The binder covered a surface of a plasmid stabilization protein from Alphaproteobacteria that ran from strands near the two ends of the target chain across an adjoining helical face. Nonpolar side chains lay in the middle of this surface, with acidic and basic ones around them.

Target sequence: MRLGFSPSSDRDLEDIADFIATDSPARAFTYIDEIRARCFRLLDAPNGGSPRDDLRQGLRVVPFGNYLIFYRIYPGELRIERILHGARNLAAIFDNDN

Starting binder sequence: MKEEEYWFLSENFFLAMEVAQLLFENGSKVELSEEQKEAVEFIKKPPKGRFKFIKRVLKKYGLI

A model of the two together, with the target as the first chain:
């Protein structure tokens, strides 16, 4: 099974890096590396995240700092769907996120 | 092929971040692998408003 990132999650990573870099470019680099490493560790326990079928069928979540990493299992792929700050309105995001 | 396409998109972001980090930490041009060169070319041609942080660092150190 391989790790994948949805187009929306790629944009989420860019936004996270841009946000952190405003205060600390060095931390933006290391934080993105840390998120990537956390995502790779999901391959060792794909069903370890908490189910969030209330937001999307098959959706699972794990925390990372102040962020939530949302993913789903596809044939041969663990796909990161979104990486969102935990204070955001998740229901609105998944209802209006085309 | 589908797997390569999907990994290519994500891998380019992470590789471009790696290149930006090397420039930021060393303050000079560094030797890039072929994969890193491809990632730099990839981020040069995105829709507007993409890769802002990466591009800022690459421009600051003269890579783009």
């Amino acid at each position: 099974m391989r790790l994948g990132f949805s187009p929306s999650s790629d944009r989420d990573l860019e936004d996270i890096a841009d946000f952190i870099a405003t205060d600390s470019p060095a931390r933006a680099f290391t934080y993105i590396d840390e998120i990537r490493a956390r995502c790779f560790r999901l391959l060792d326990a794909p069903n370890g995240g908490s189910p969030r079928d209330d937001l999307r069928q098959g959706l699972r979540v794990v925390p990372f700092g102040n962020y939530l990493i949302f993913y789903r299992i596809y044939p041969g792929e663990l796909r990161i769907e979104r990486i969102l700050h935990g204070a955001r309105n998740l229901a609105a995001i998944f209802d209006n996120d085309n | 092929m589908k797997e390569e396409e999907y990994w290519f998109l994500s891998e380019n972001f992470f590789l471009a971040m790696e290149v930006a980090q090397l420039l930021f930490e060393n303050g000079s041009k560094v030797e890039l692998s072929e994969e890193q060169k491809e990632a730099v070319e990839f981020i040069k041609k995105p829709p507007k408003g993409r890769f802002k942080f990466i591009k800022r660092v690459l421009k600051k150190y003269g890579l783009i």

The binder's first helix stretched from target R2 and F5, past L13 and I32, to F29, while a loop and its third helix met target E14, D18 and A21. All structures and binding effects described here were predicted by computation, and none was measured in an experiment. Each variant was made from, and compared with, the best design so far, called the parent. Swaps always refer to the binder.

The first variant combined Y to W at position 6 with G to P at 49. The tyrosine had rested against target G4, F5 and R79, hydrogen bonding to R79 and the F5 backbone; the glycine had grazed target R11. It ranked lower than the parent. Tryptophan lay against target P7 and R79 without those hydrogen bonds, a plausible cost, and proline made no lasting contact.

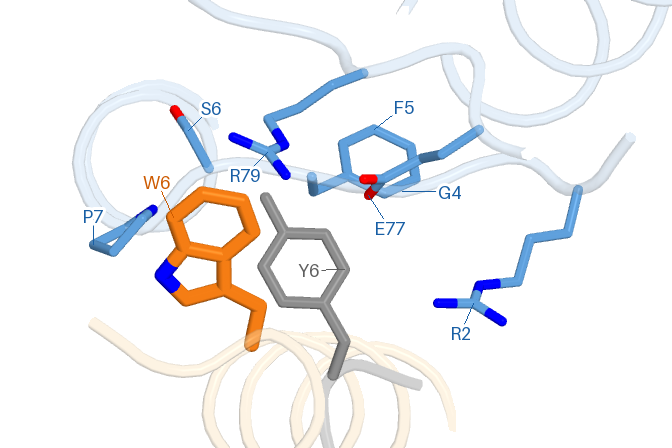
Y to W at position 6 near target F5, P7 and R79, with the old side chain gray, the new one orange and target residues blue. In every panel, a dashed line is a polar contact in that particular model; only those that persist from model to model count as bonds in the text.

Next came F to L at position 13, G to T at 49 and K to R at 52. The phenylalanine had contacted target L13, E14 and I32, while the other two only brushed target R11 and D18, respectively. This variant ranked far lower and could not be placed reliably on the target. Leucine may have been too small to replace the ring, though the swaps were not separated.

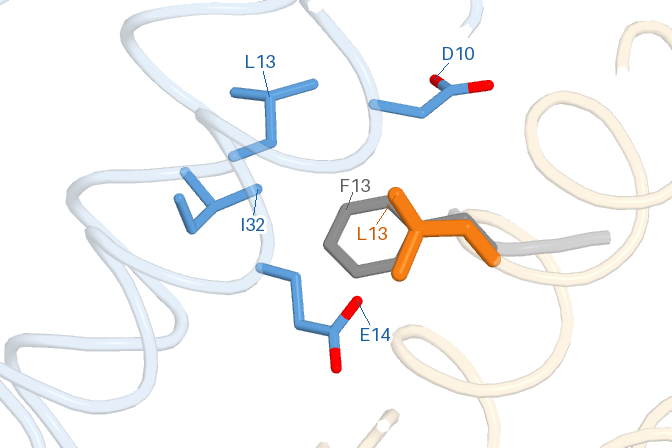
F to L at position 13, with target L13, E14 and I32.

Three swaps in the first helix followed: Y to R at position 6, W to I at 7 and S to T at 10. Besides the tyrosine's contacts at the strands, tryptophan had touched target R2 and L3, and serine target F5. The variant ranked higher and became the parent. Arginine formed a salt bridge with target E77, despite lying near the positive R79. Isoleucine retained contact with target R2, and threonine stayed against F5 while hydrogen bonding to D10. The new polar pairings probably helped, but no single swap could be credited.

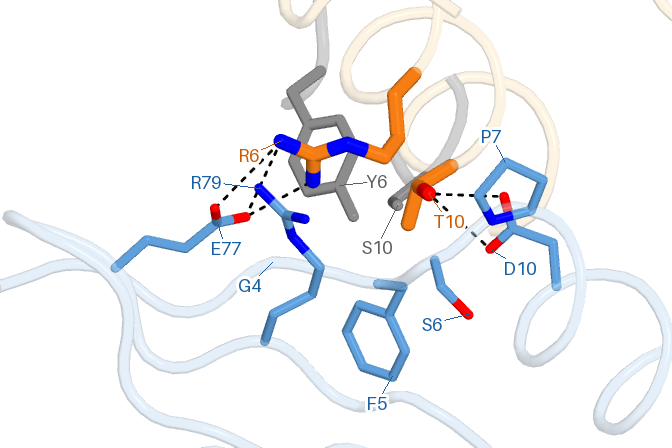
Y to R at position 6 and S to T at 10, with target F5, D10, E77 and R79.

The new parent received E to D at position 3, F to Y at 13 and F to Y at 53. Glutamate had paired with target R2, and binder F13 had touched target L13 and E14. Binder F53 had nestled among target D18, A21, P25, A28 and F29, with a backbone hydrogen bond to D18. The result ranked far lower, with no dependable bound arrangement. Added hydroxyls may have fitted poorly in these largely nonpolar sites, or aspartate may have fallen short of target R2.

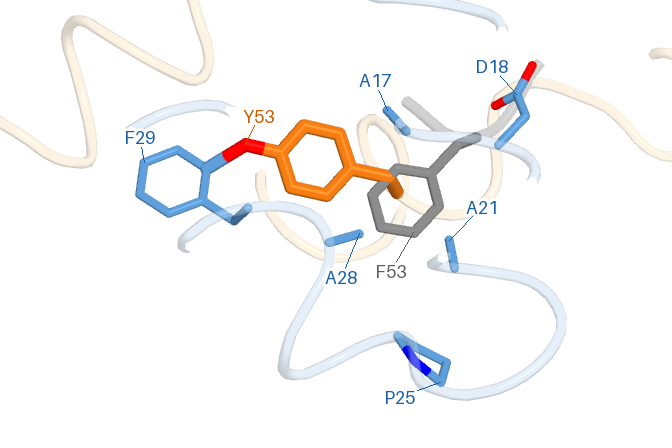
F to Y at position 53, with target D18, A21, P25, A28 and F29.

Another variant carried E to S at position 3, F to I at 13 and F to V at 51. The first two residues had met target R2 and the L13 region, and binder F51 had touched target E14 through packing and a backbone hydrogen bond. It ranked far lower, and its placement was uncertain. Removing a charge and two broad rings together probably cost too much contact.

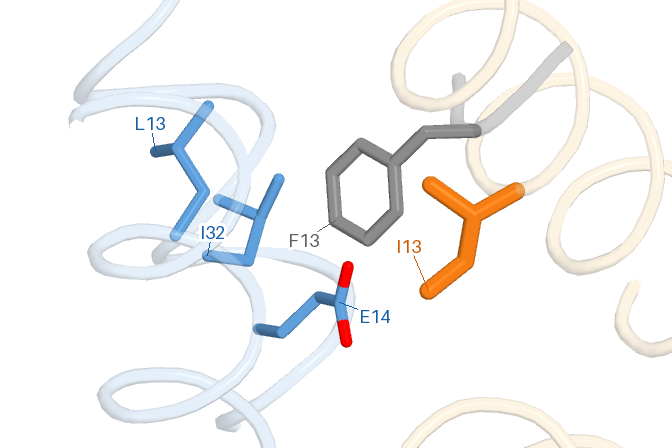
F to I at position 13 near target L13, E14 and I32, with the variant superimposed on the earlier design's pose.

F to L at position 24 was paired with F to M at 51. These rings had covered target P25, A26 and F29, and target E14, respectively. The pair ranked far lower and gave no trustworthy complex. Both replacements were hydrophobic, suggesting that ring size or shape mattered at one site or both.

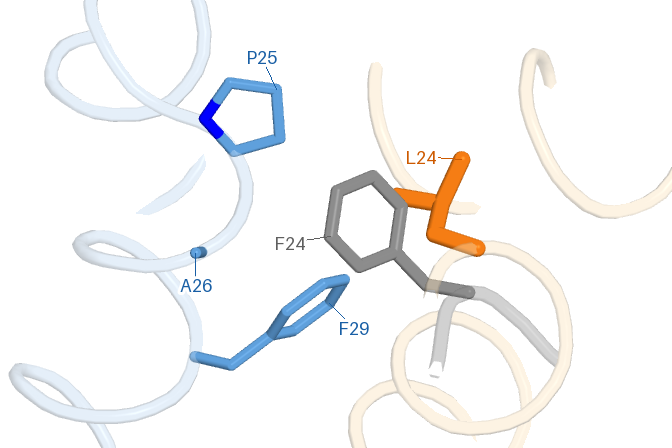
F to L at position 24, with target P25, A26 and F29.

The next swaps were M to Y at position 1, M to S at 17 and A to V at 20. Binder M1 had skimmed target P7, M17 had lain across target F29 and I32, and A20 had sat against target F29. The variant ranked far lower, without a settled binding mode. Serine may have left the nonpolar patch uncovered, and valine may have crowded it.

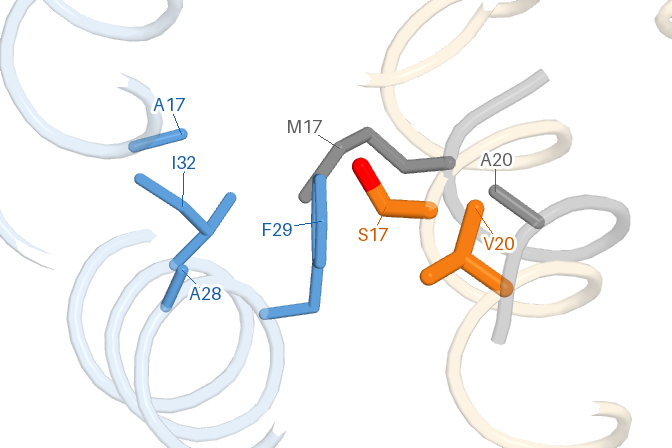
M to S at position 17 and A to V at 20, with target F29 and I32.

R to K at position 6 accompanied R to N at 50 and K to N at 52. Binder R6 had paired with target E77, R50 had paired with target E14 while lying against R11, and K52 had grazed target D18. This combination ranked far lower and could not be docked with confidence. Lysine preserved the charge at position 6, so the cause may have been its different shape or the charge lost around the loop.

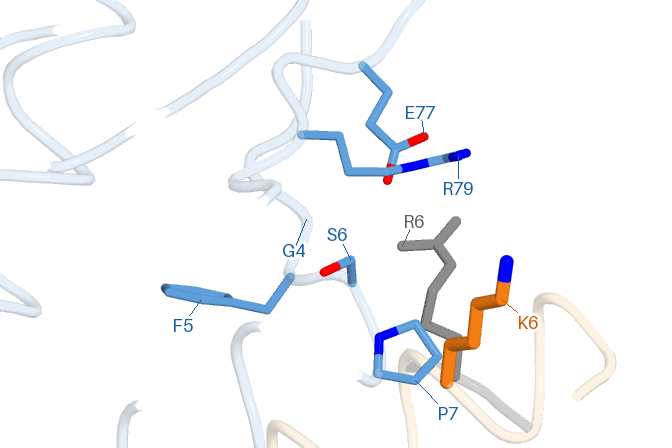
R to K at position 6, with target F5, P7, E77 and R79.

F to L at position 14 was then combined with K to R at 52. The ring had bridged target F5, L13, I32 and R36, whereas the lysine had hardly reached target D18. Again the variant ranked far lower, with its position on the target unresolved. Shrinking so central a side chain seemed the likelier cause.

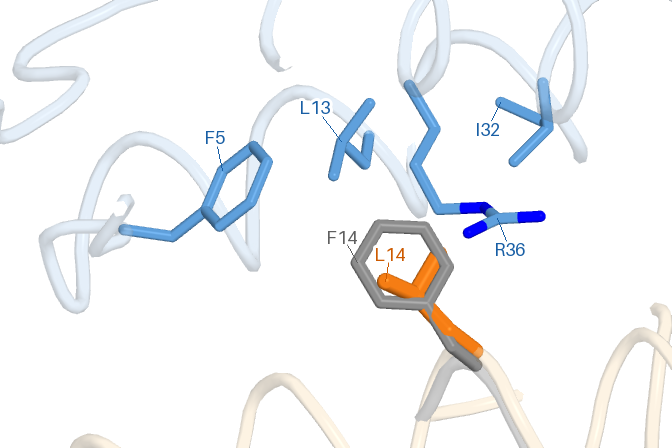
F to L at position 14, with target F5, L13, I32 and R36.

The following variant had L to A at position 9 and F to Y at 24. Leucine had leaned on target D10, and phenylalanine on target P25, A26 and F29. It ranked higher, and both swaps were carried forward. Tyrosine kept the same neighbors, while alanine largely withdrew from target D10. Less nonpolar bulk beside an acid may have helped, but the contacts offered no clear explanation.

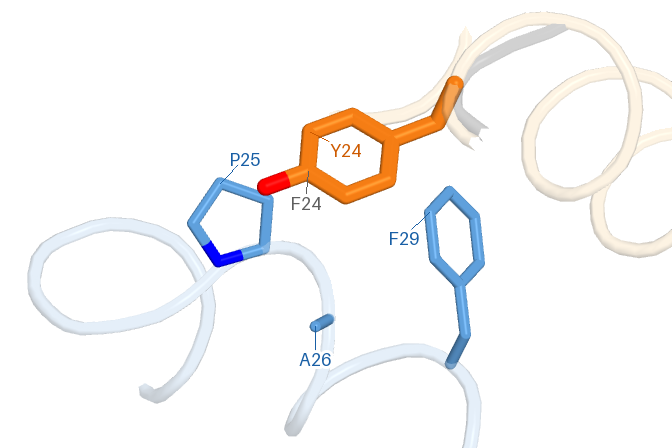
F to Y at position 24, with target P25, A26 and F29.

This parent was given M to V at position 1, R to L at 6 and R to T at 50. Methionine had touched target P7, and the arginines had formed salt bridges with target E77 and E14. The variant ranked far lower. Valine lost contact, leucine touched only target P7, and threonine scarcely reached target E14. Binder I7 and F13 picked up contacts with target R2 and I32, but binder E3 now lay near the like-charged target E77. Losing both salt bridges was the likeliest reason.

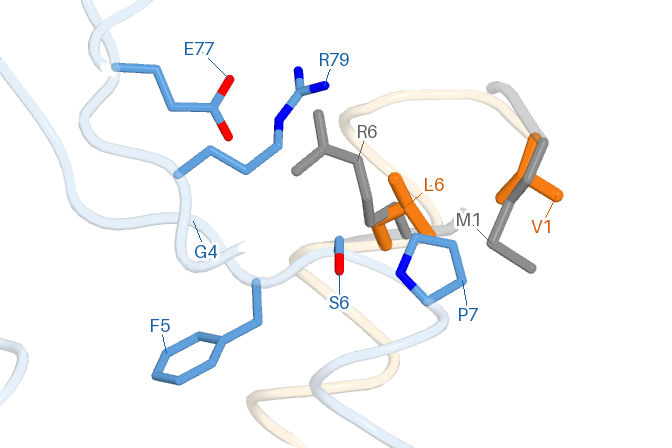
R to L at position 6 and M to V at 1, with target P7, E77 and R79.

R to Q at positions 6 and 50 came with F to I at 14. The arginines had paired with target E77 and E14, and the ring had spanned target F5, L13, I32 and R36. This too ranked far lower, yielding no reliable complex. Glutamine was polar but uncharged and isoleucine lacked the ring's breadth, so any of the three could have contributed.

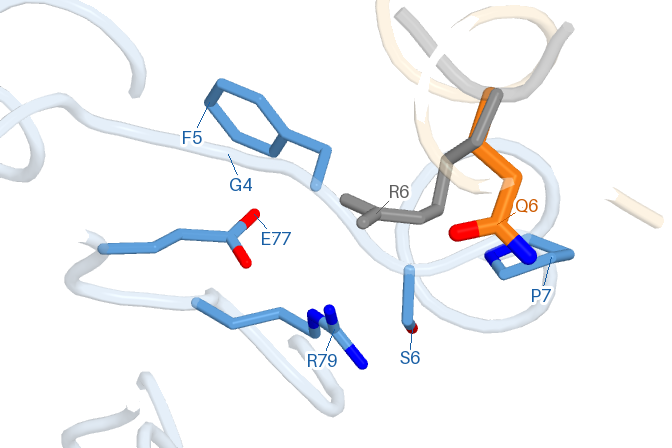
R to Q at position 6, with target F5, P7, E77 and R79.

The next set was F to R at position 8, L to K at 22 and R to S at 56. Only the arginine had reached the target, lightly, at A21. The variant ranked higher and replaced the parent. None of the new residues made a persistent target contact, although binder R6 exchanged packing on target F5 and S6 for a hydrogen bond to the F5 backbone. Replacing nonpolar groups outside the interface with charged ones may have suited the binder's own surface.

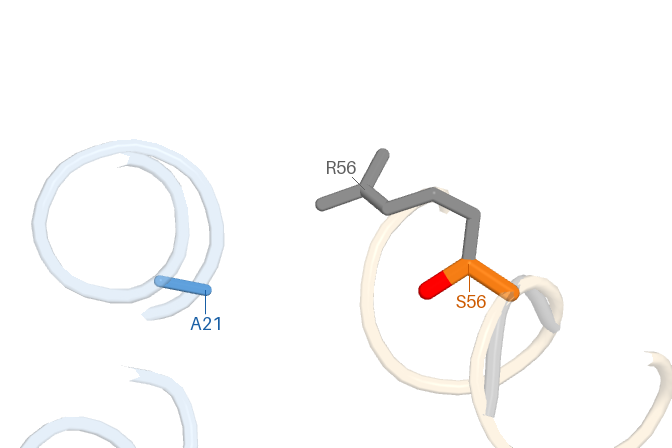
R to S at position 56, with target A21.

V to A at position 19, K to P at 29 and V to I at 40 involved residues with no regular target contact. The variant ranked about level with the parent, which was retained. The replacements also stayed clear of the target, consistent with their small effect.

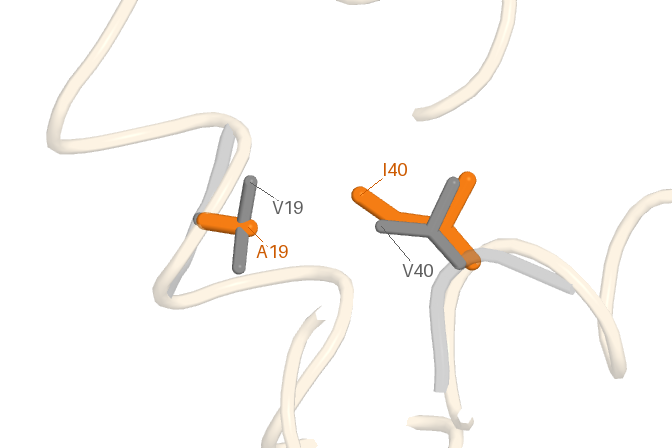
V to A at position 19 and V to I at 40, with no target residue near enough to draw.

K to R at position 45 and K to P at 48 altered loop residues that had not engaged the target. The ranking was essentially unchanged, and the swaps were dropped. Neither new side chain joined the interface.

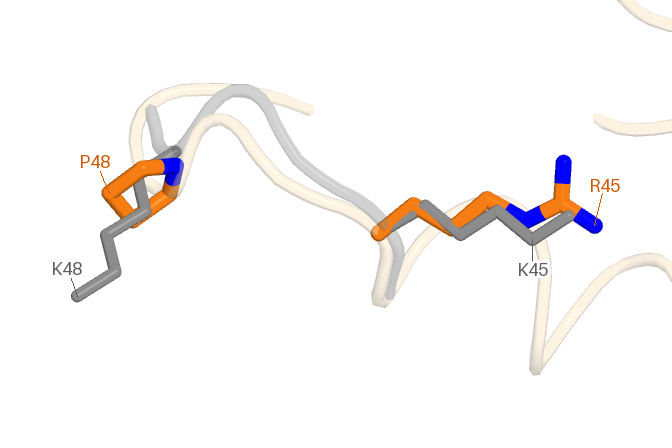
K to R at position 45 and K to P at 48, with no target residue near enough to draw.

E to K at position 4, K to P at 29 and V to A at 30 likewise concerned residues without lasting target contacts. This variant ranked alongside the parent and was not kept. No contacts arose at these positions, which probably explained why even a charge reversal was tolerated.

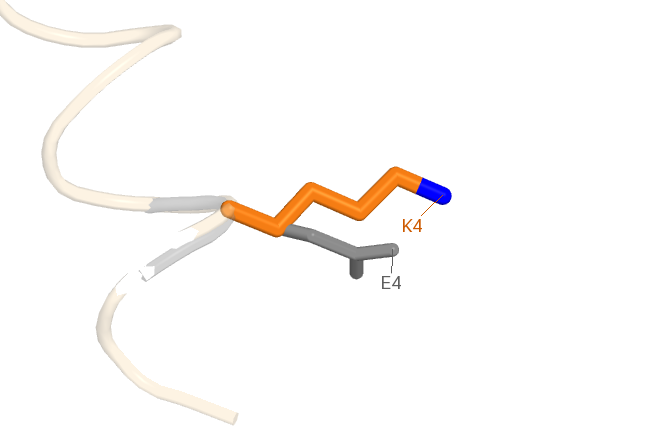
E to K at position 4, with no target residue near enough to draw.

Q to R at position 21 was joined by K to P at 52 and F to L at 53. Glutamine had touched target F29, lysine had brushed target D18, and the ring had filled the site between target D18 and F29. The variant ranked lower. Arginine added a salt bridge with target D33 and proline rested on D18, but leucine lost contact with target D18 and A28, including the backbone hydrogen bond. That loss apparently outweighed the gains.

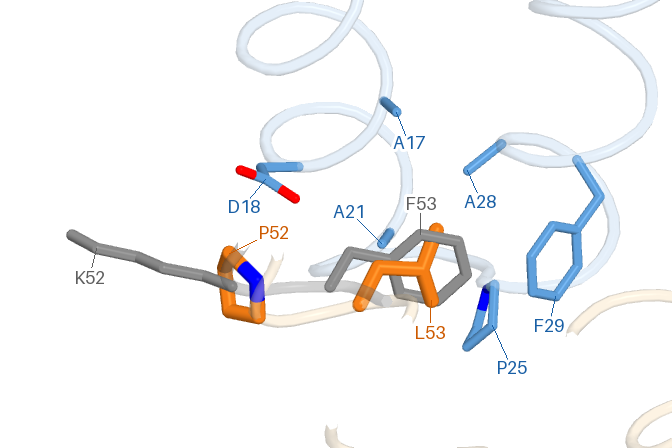
F to L at position 53 and K to P at 52, with target D18, A21, P25, A28 and F29.

E to K at position 4 was also tried with V to I at 40; neither original residue had steadily touched the target. The variant ranked about the same, so the parent stood. Both replacements remained outside the interface, and the salt bridge between binder E3 and target R2 disappeared without evident cost.

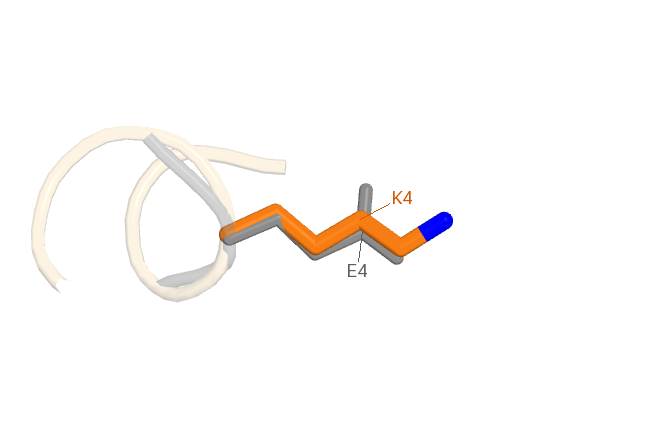
E to K at position 4, with no target residue near enough to draw.

The best design overall therefore carried R6, I7, R8, A9, T10, K22, Y24 and S56 as its changes from the start. It ranked far higher than the starting binder, and its interface was predicted with confidence.

Final binder sequence: MKEEERIRATENFFLAMEVAQKLYENGSKVELSEEQKEAVEFIKKPPKGRFKFIKSVLKKYGLI

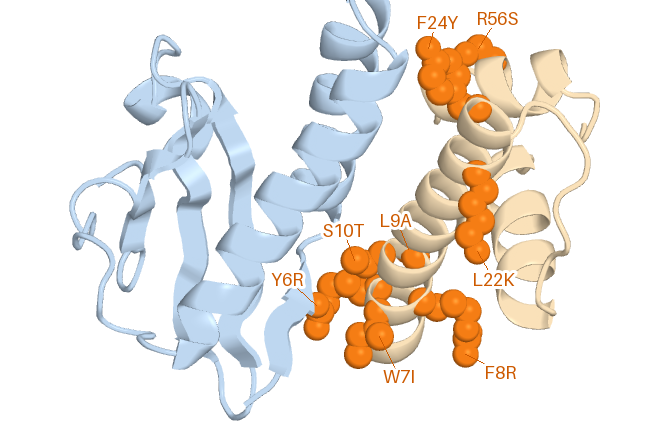
The final complex, with the target pale blue, the binder pale orange and side chains that differ from the start as orange spheres.

Taken together, the predictions favored a broad nonpolar center: binder F13 and F14 around target L13, M17 and a small A20 against target F29, an aromatic ring at position 24 over target P25 and A26, F51 on target E14, and F53 beside target A21 and A28. At the edges they favored arginines at binder positions 6 and 50, facing target E77 and E14, and threonine at 10, facing target D10. The pairing of binder E3 with target R2 appeared less essential.

The predictions disfavored replacing the interface rings with aliphatic side chains or giving up the two arginines together. Tyrosine was accepted at position 24 but appeared at 13 and 53 only in a variant that ranked far lower. Positions away from the target were more permissive, with charged residues favored at 8 and 22. Because every variant combined swaps, these preferences remained inferences about the individual positions.